Fitting a helical minibinder to a Moraxella DUF2750 protein

The surface covered by this binder is made up of a loop and the helical segments beside it, with aromatic and aliphatic side chains set among acidic ones. It belongs to a DUF2750 domain-containing protein from Moraxella.

The target sequence: MSNTRLYPVFCLERNIEINDLPKMIDWAYANAGSQTVVILNEEEVRYYESTGLWGIISEETDNWLFGLHEDDWIFDFDIMQNIINAINSKYIKIDQTVGKILFILDYAIANQKSVVFYL

The starting binder, a three-helix design of 63 residues: SPRYDRINRRLRELPKAARKEFFRLVQSMRFEFEDLGLGGTEEARQAVLDYAEAYIDAVRAAQ

All structures here are computed, and the effect of each swap is judged from a prediction of the interface, with nothing measured. Swaps are always in the binder, and each variant is compared with its parent, the best design up to that point.

What does A17P do in helix 2? Predicted binding is essentially unchanged, so the parent stays. Neither alanine nor proline makes lasting contact with the target. Proline often disrupts helices, but the model tolerates it here.

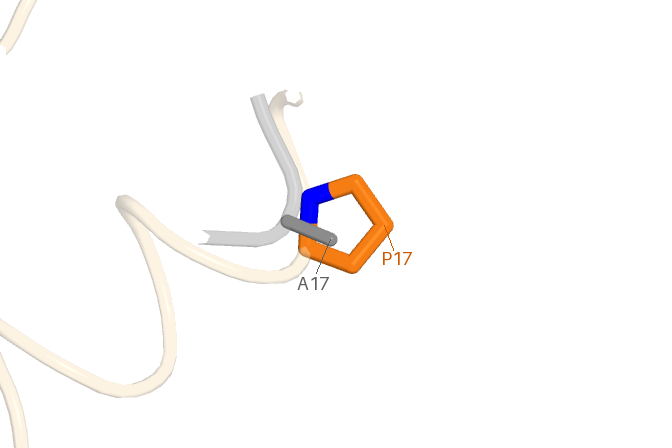
A17P is shown with no target residue near enough to draw; in the close-ups, old side chains are gray, new ones orange and target residues blue. Throughout, dashed lines are the polar contacts of just the one model drawn; some don't hold up in repeat predictions, and the text doesn't count them.

How do R30I and E34D fare together in helix 2? The modelled interaction gets weaker. The binder's Arg30 hydrogen bonds to the target backbone at Leu65, Phe66 and Leu68 and forms a salt bridge with Glu70, whereas isoleucine only rests against Leu68. Shortening binder Glu34 also loses a hydrogen bond to target His69. Either loss could be responsible.

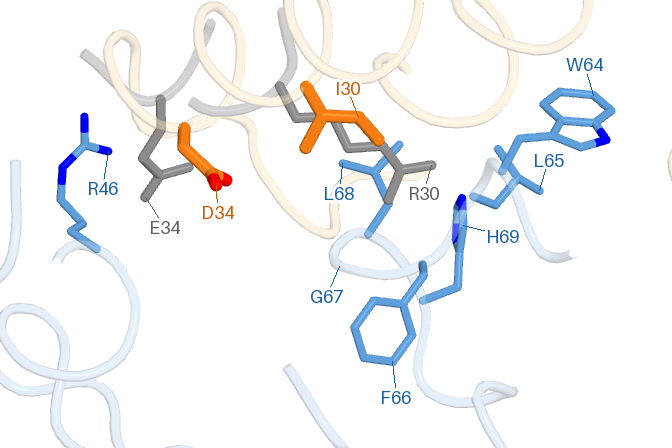
R30I and E34D are shown with target Arg46 and the loop from Trp64 to His69.

What about R30D alone? Predicted affinity decreases sharply, and the model cannot place the binder with confidence. Aspartate's side chain cannot donate arginine's hydrogen bonds, and it would probably put a negative charge near target Glu70.

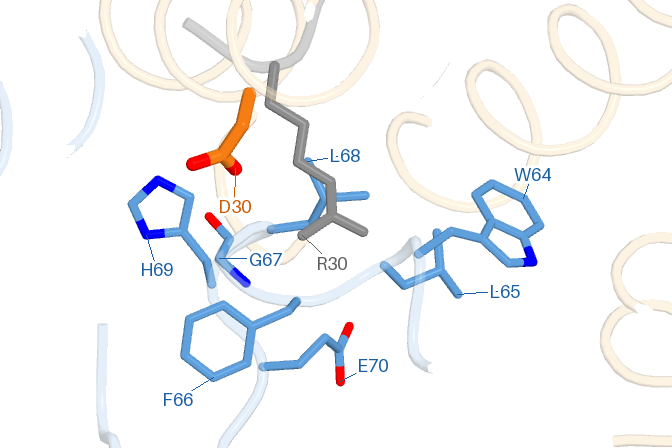
R30D is shown beside the target loop from Trp64 to Glu70.

What happens with Q27I and D35Y, both in helix 2? This variant is far less likely to bind, by the model. In the parent, Gln27 lies against target Trp54 and hydrogen bonds to the backbone of Phe66, while binder Asp35 pairs with target Arg46. The new side chains cannot reproduce those polar links, but without a reliable pose the blame cannot be divided.

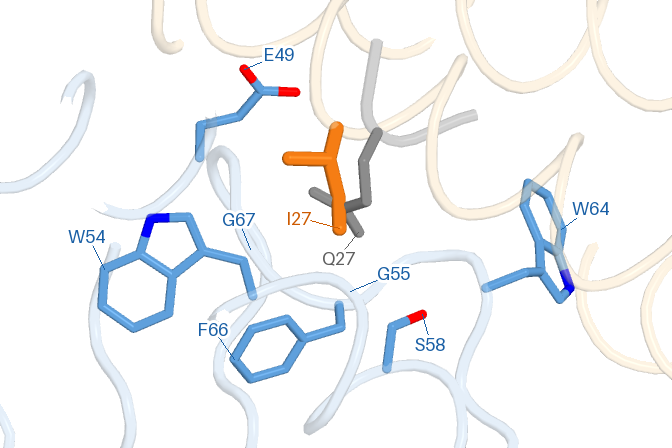
Q27I is shown with target residues including Glu49, Trp54 and Phe66.

And Q27Y, combined with R45N in helix 3? Predicted binding is greatly reduced, again with no dependable pose. Tyrosine may crowd target Trp54, and asparagine cannot keep the salt bridge from binder Arg45 to target Glu70. The two effects are not separated.

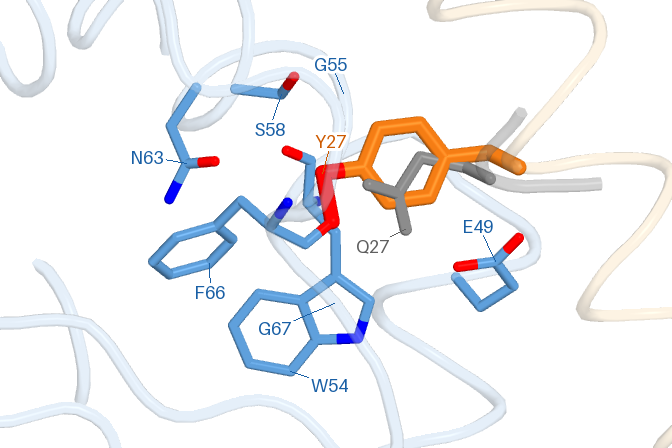
Q27Y is shown near target Glu49, Trp54, Ser58 and Phe66.

Does Q27L by itself make a difference? Predicted affinity stays about level, and the swap is not kept. Leucine still touches target Trp54 but gives up the hydrogen bond to Phe66, while a few other contacts rearrange. In this pose, that bond appears dispensable.

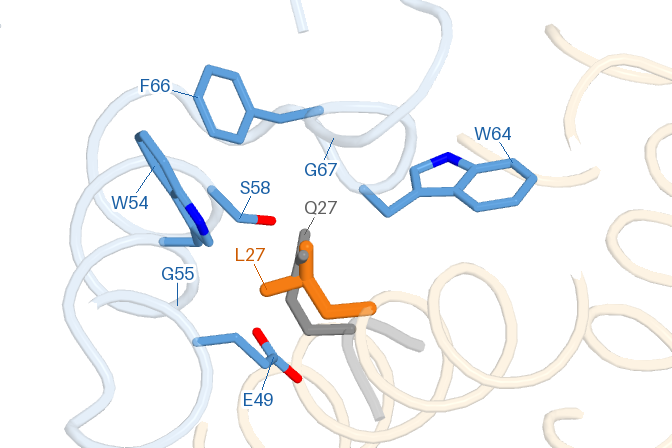
Q27L is shown among target Glu49, Trp54, Trp64 and Phe66.

What follows from N8T in helix 1? The modelled interaction is about as strong as before, and the parent stands. Binder Asn8 only grazes target Asp62 and Trp64. Threonine gains a hydrogen bond to Trp64, but binder Phe23 loses contact with target Asp62, which may offset it.

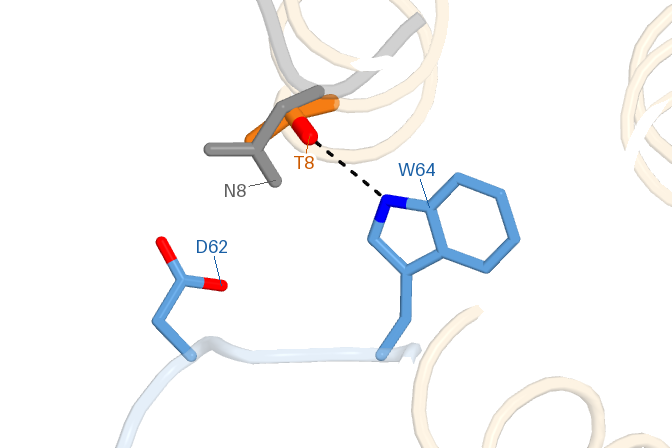
N8T is shown with target Asp62 and Trp64.

How does the binder respond to N8W with A52F in helix 3? It is expected to be a much weaker binder, and its placement becomes uncertain. Both original residues are small and lie near target Trp64, with binder Ala52 directly against it. Large rings at either position might leave that tryptophan too little room.

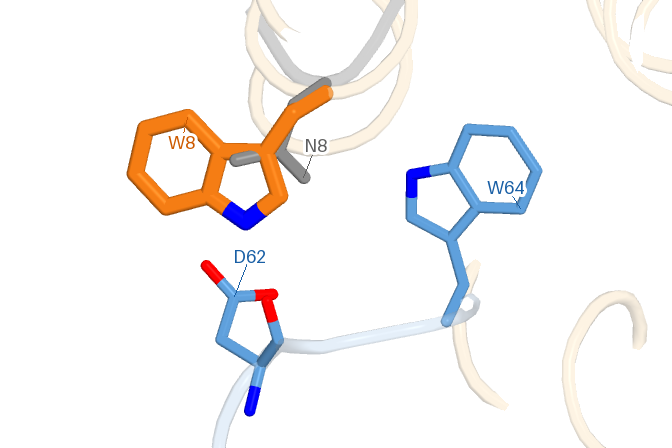
N8W is overlaid on the parent's pose, with target Asp62 and Trp64.

What does F22L change in helix 2? Predicted affinity increases markedly, and this variant becomes the parent. Binder Phe22 sits against target Trp64, yet its replacement has no persistent target contact. The pose shifts: binder Tyr4 and Ile7 leave Trp64, Tyr4 settling against target Asn63 and Glu70, and Ile7 against target Leu65. The smaller side chain plausibly helps indirectly, by letting the binder seat itself differently.

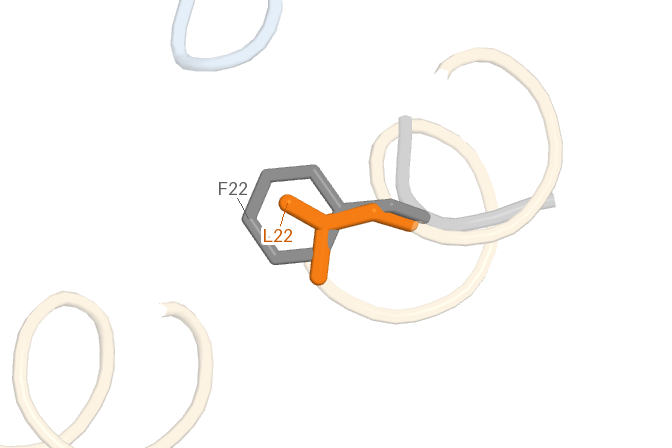
F22L is shown with the earlier binder laid onto the new pose and no target residue near enough to draw.

What is the effect of N8L on this parent? Predicted binding falls steeply. In the shifted pose, binder Asn8 hydrogen bonds to target Asn63 and the backbone of Trp64. Leucine touches target Asn63 and Leu65 but cannot supply those bonds, and binder Leu11 loses contact with Trp64. A formerly marginal position now seems to need a polar group.

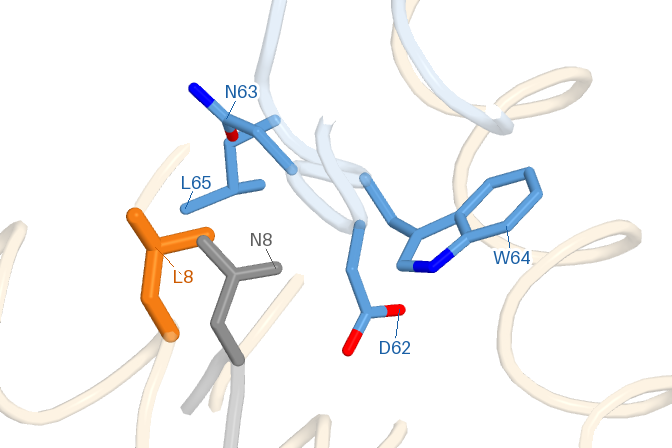
N8L is shown against target Asp62, Asn63, Trp64 and Leu65.

How about R12T in helix 1 with R19H in helix 2? The variant is expected to be a weaker binder. Both arginines form salt bridges with target Asp62. Threonine makes no stable contact, and histidine offers only a hydrogen bond. Binder Lys16 steps in to pair with Asp62, apparently without making up the difference.

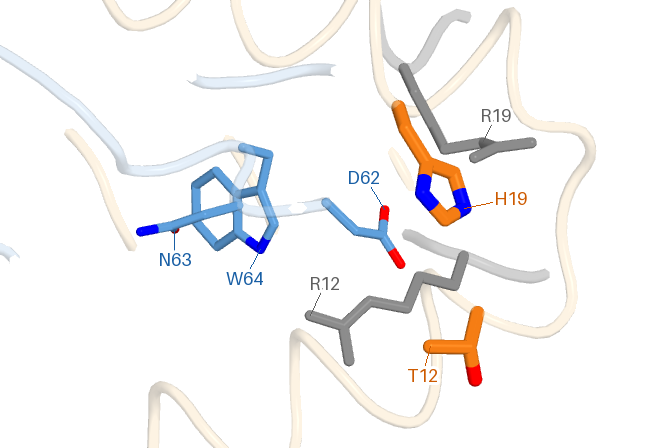
R12T and R19H are shown with target Asp62, Asn63 and Trp64.

What comes of pairing G39L, in a binder loop, with R45N? The modelled interaction gets much weaker, and no trustworthy pose emerges. Gly39 only brushes target His69, but glycine may allow a turn that leucine resists. Replacing Arg45 again removes a partner for target Glu70. Both variants carrying R45N fare badly, which is suggestive, though neither isolates it.

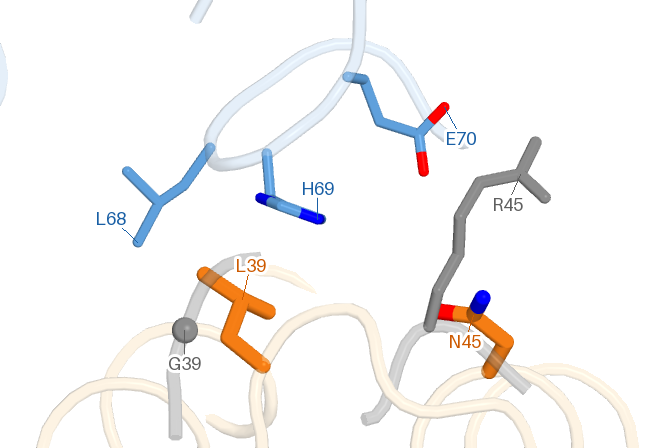
G39L and R45N are shown with target Leu68, His69 and Glu70.

What do Y4K in helix 1 and K20V in helix 2 do together? Predicted binding is improved, and both swaps join F22L in the parent. Lys4 trades tyrosine's hydrogen bonds for salt bridges with target Glu70 and Asp72 while staying against Leu65. Binder Val20 gives up a salt bridge to target Glu59 but keeps contact with Trp64, and binder Val26 now reaches target Leu65. Better charge matching is a reasonable explanation, although either swap could contribute.

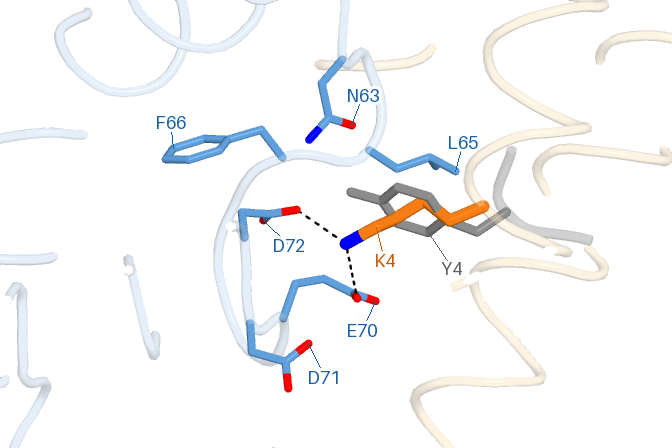
Y4K is shown with target residues including Asn63, Leu65, Glu70 and Asp72.

How does Q27I behave on its own? Predicted affinity decreases. In this parent, Gln27 hydrogen bonds to target Glu49 and the backbone of Leu68. Isoleucine merely touches Glu49, and binder Arg30 loses its bond to the backbone of target Phe66. Leucine's neutral result in the starting pose suggests that glutamine matters more after the shift, or that isoleucine's branching near the backbone fits less well.

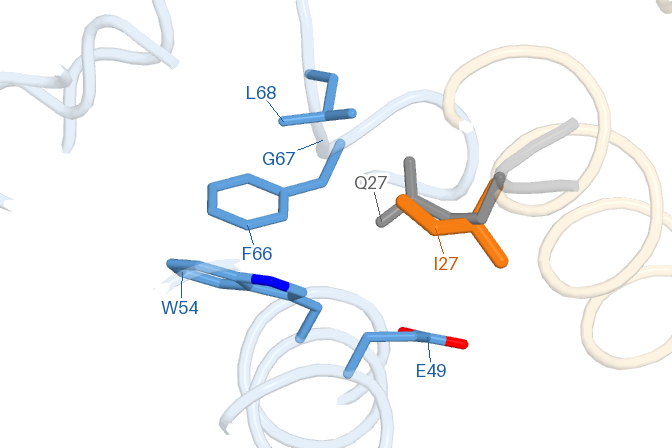
Q27I is shown with target Glu49, Trp54, Phe66, Gly67 and Leu68.

Do L36R in helix 2 and I56V in helix 3 alter the picture? Predicted binding holds roughly steady, and neither is carried forward. These positions have no sustained contact with the target before or after the swaps, which fits the outcome.

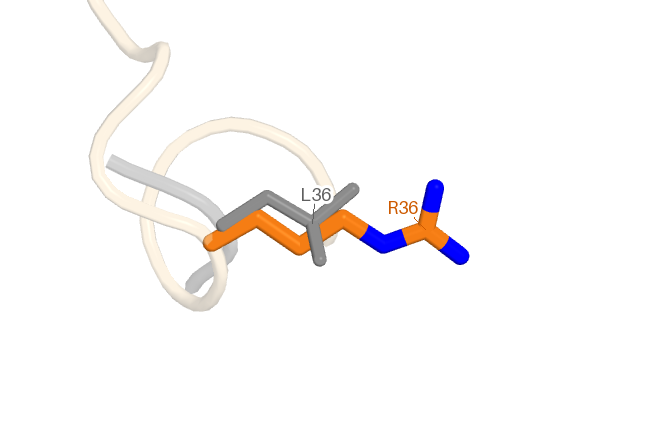
L36R is shown with no target residue close enough to include.

What results from N8H together with E34L? By the model, the variant is much less likely to bind. Histidine touches target Asn63 and Leu65 without reproducing asparagine's hydrogen bonds. Leucine removes a negative charge from beside target Glu42, but also forfeits hydrogen bonds to target Tyr7 and His69. The lost bonds probably outweigh any relief from repulsion, though each swap's share is unknown.

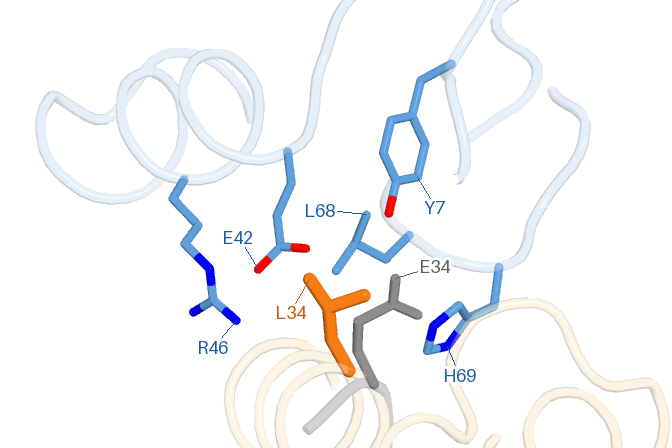
E34L is shown with target Tyr7, Glu42, Arg46, Leu68 and His69.

The best design overall carries Y4K, K20V and F22L. Its interface is predicted with confidence, and it is expected to be a much stronger binder than the starting design.

Its sequence: SPRKDRINRRLRELPKAARVELFRLVQSMRFEFEDLGLGGTEEARQAVLDYAEAYIDAVRAAQ

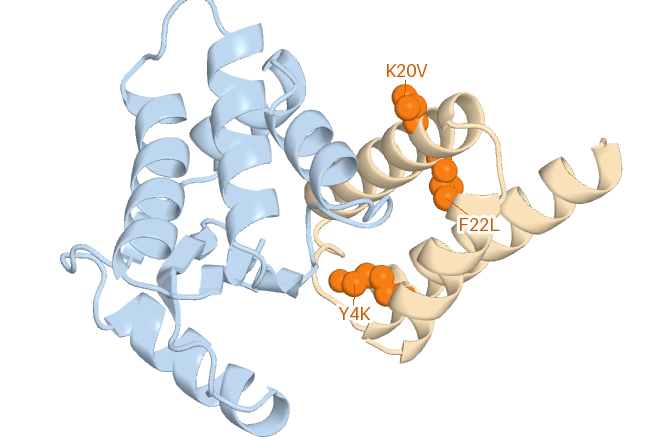
The final complex is shown with the target in pale blue, the binder in pale orange and side chains that differ from the start as orange spheres.

For this target, the predictions favor a binder that meets the acidic loop with long, positively charged side chains. Binder Arg12 and Arg19 face target Asp62, while binder Lys4, Arg30 and Arg45 gather around target Glu70, with Lys4 also reaching Asp72. They also favor hydrogen bonds to the loop's backbone from binder Asn8, Gln27 and Arg30, each supported by a single swap that lowers predicted binding. The case for binder Glu34, which bonds to target Tyr7 and His69, rests only on paired swaps.

Nonpolar side chains complete the modelled fit. Binder Leu11, Val20 and Phe23 surround target Trp64; binder Ile7, Val26 and Leu49 cover target Leu65; and binder Phe31 lies across target Val45 and Leu68. At binder position 22, leucine is preferred to phenylalanine. The predictions argue against an acid at position 30, against nonpolar replacements for Asn8 or Gln27 in the final pose and, more tentatively, against removing the other interface arginines or adding bulky rings beside target Trp64.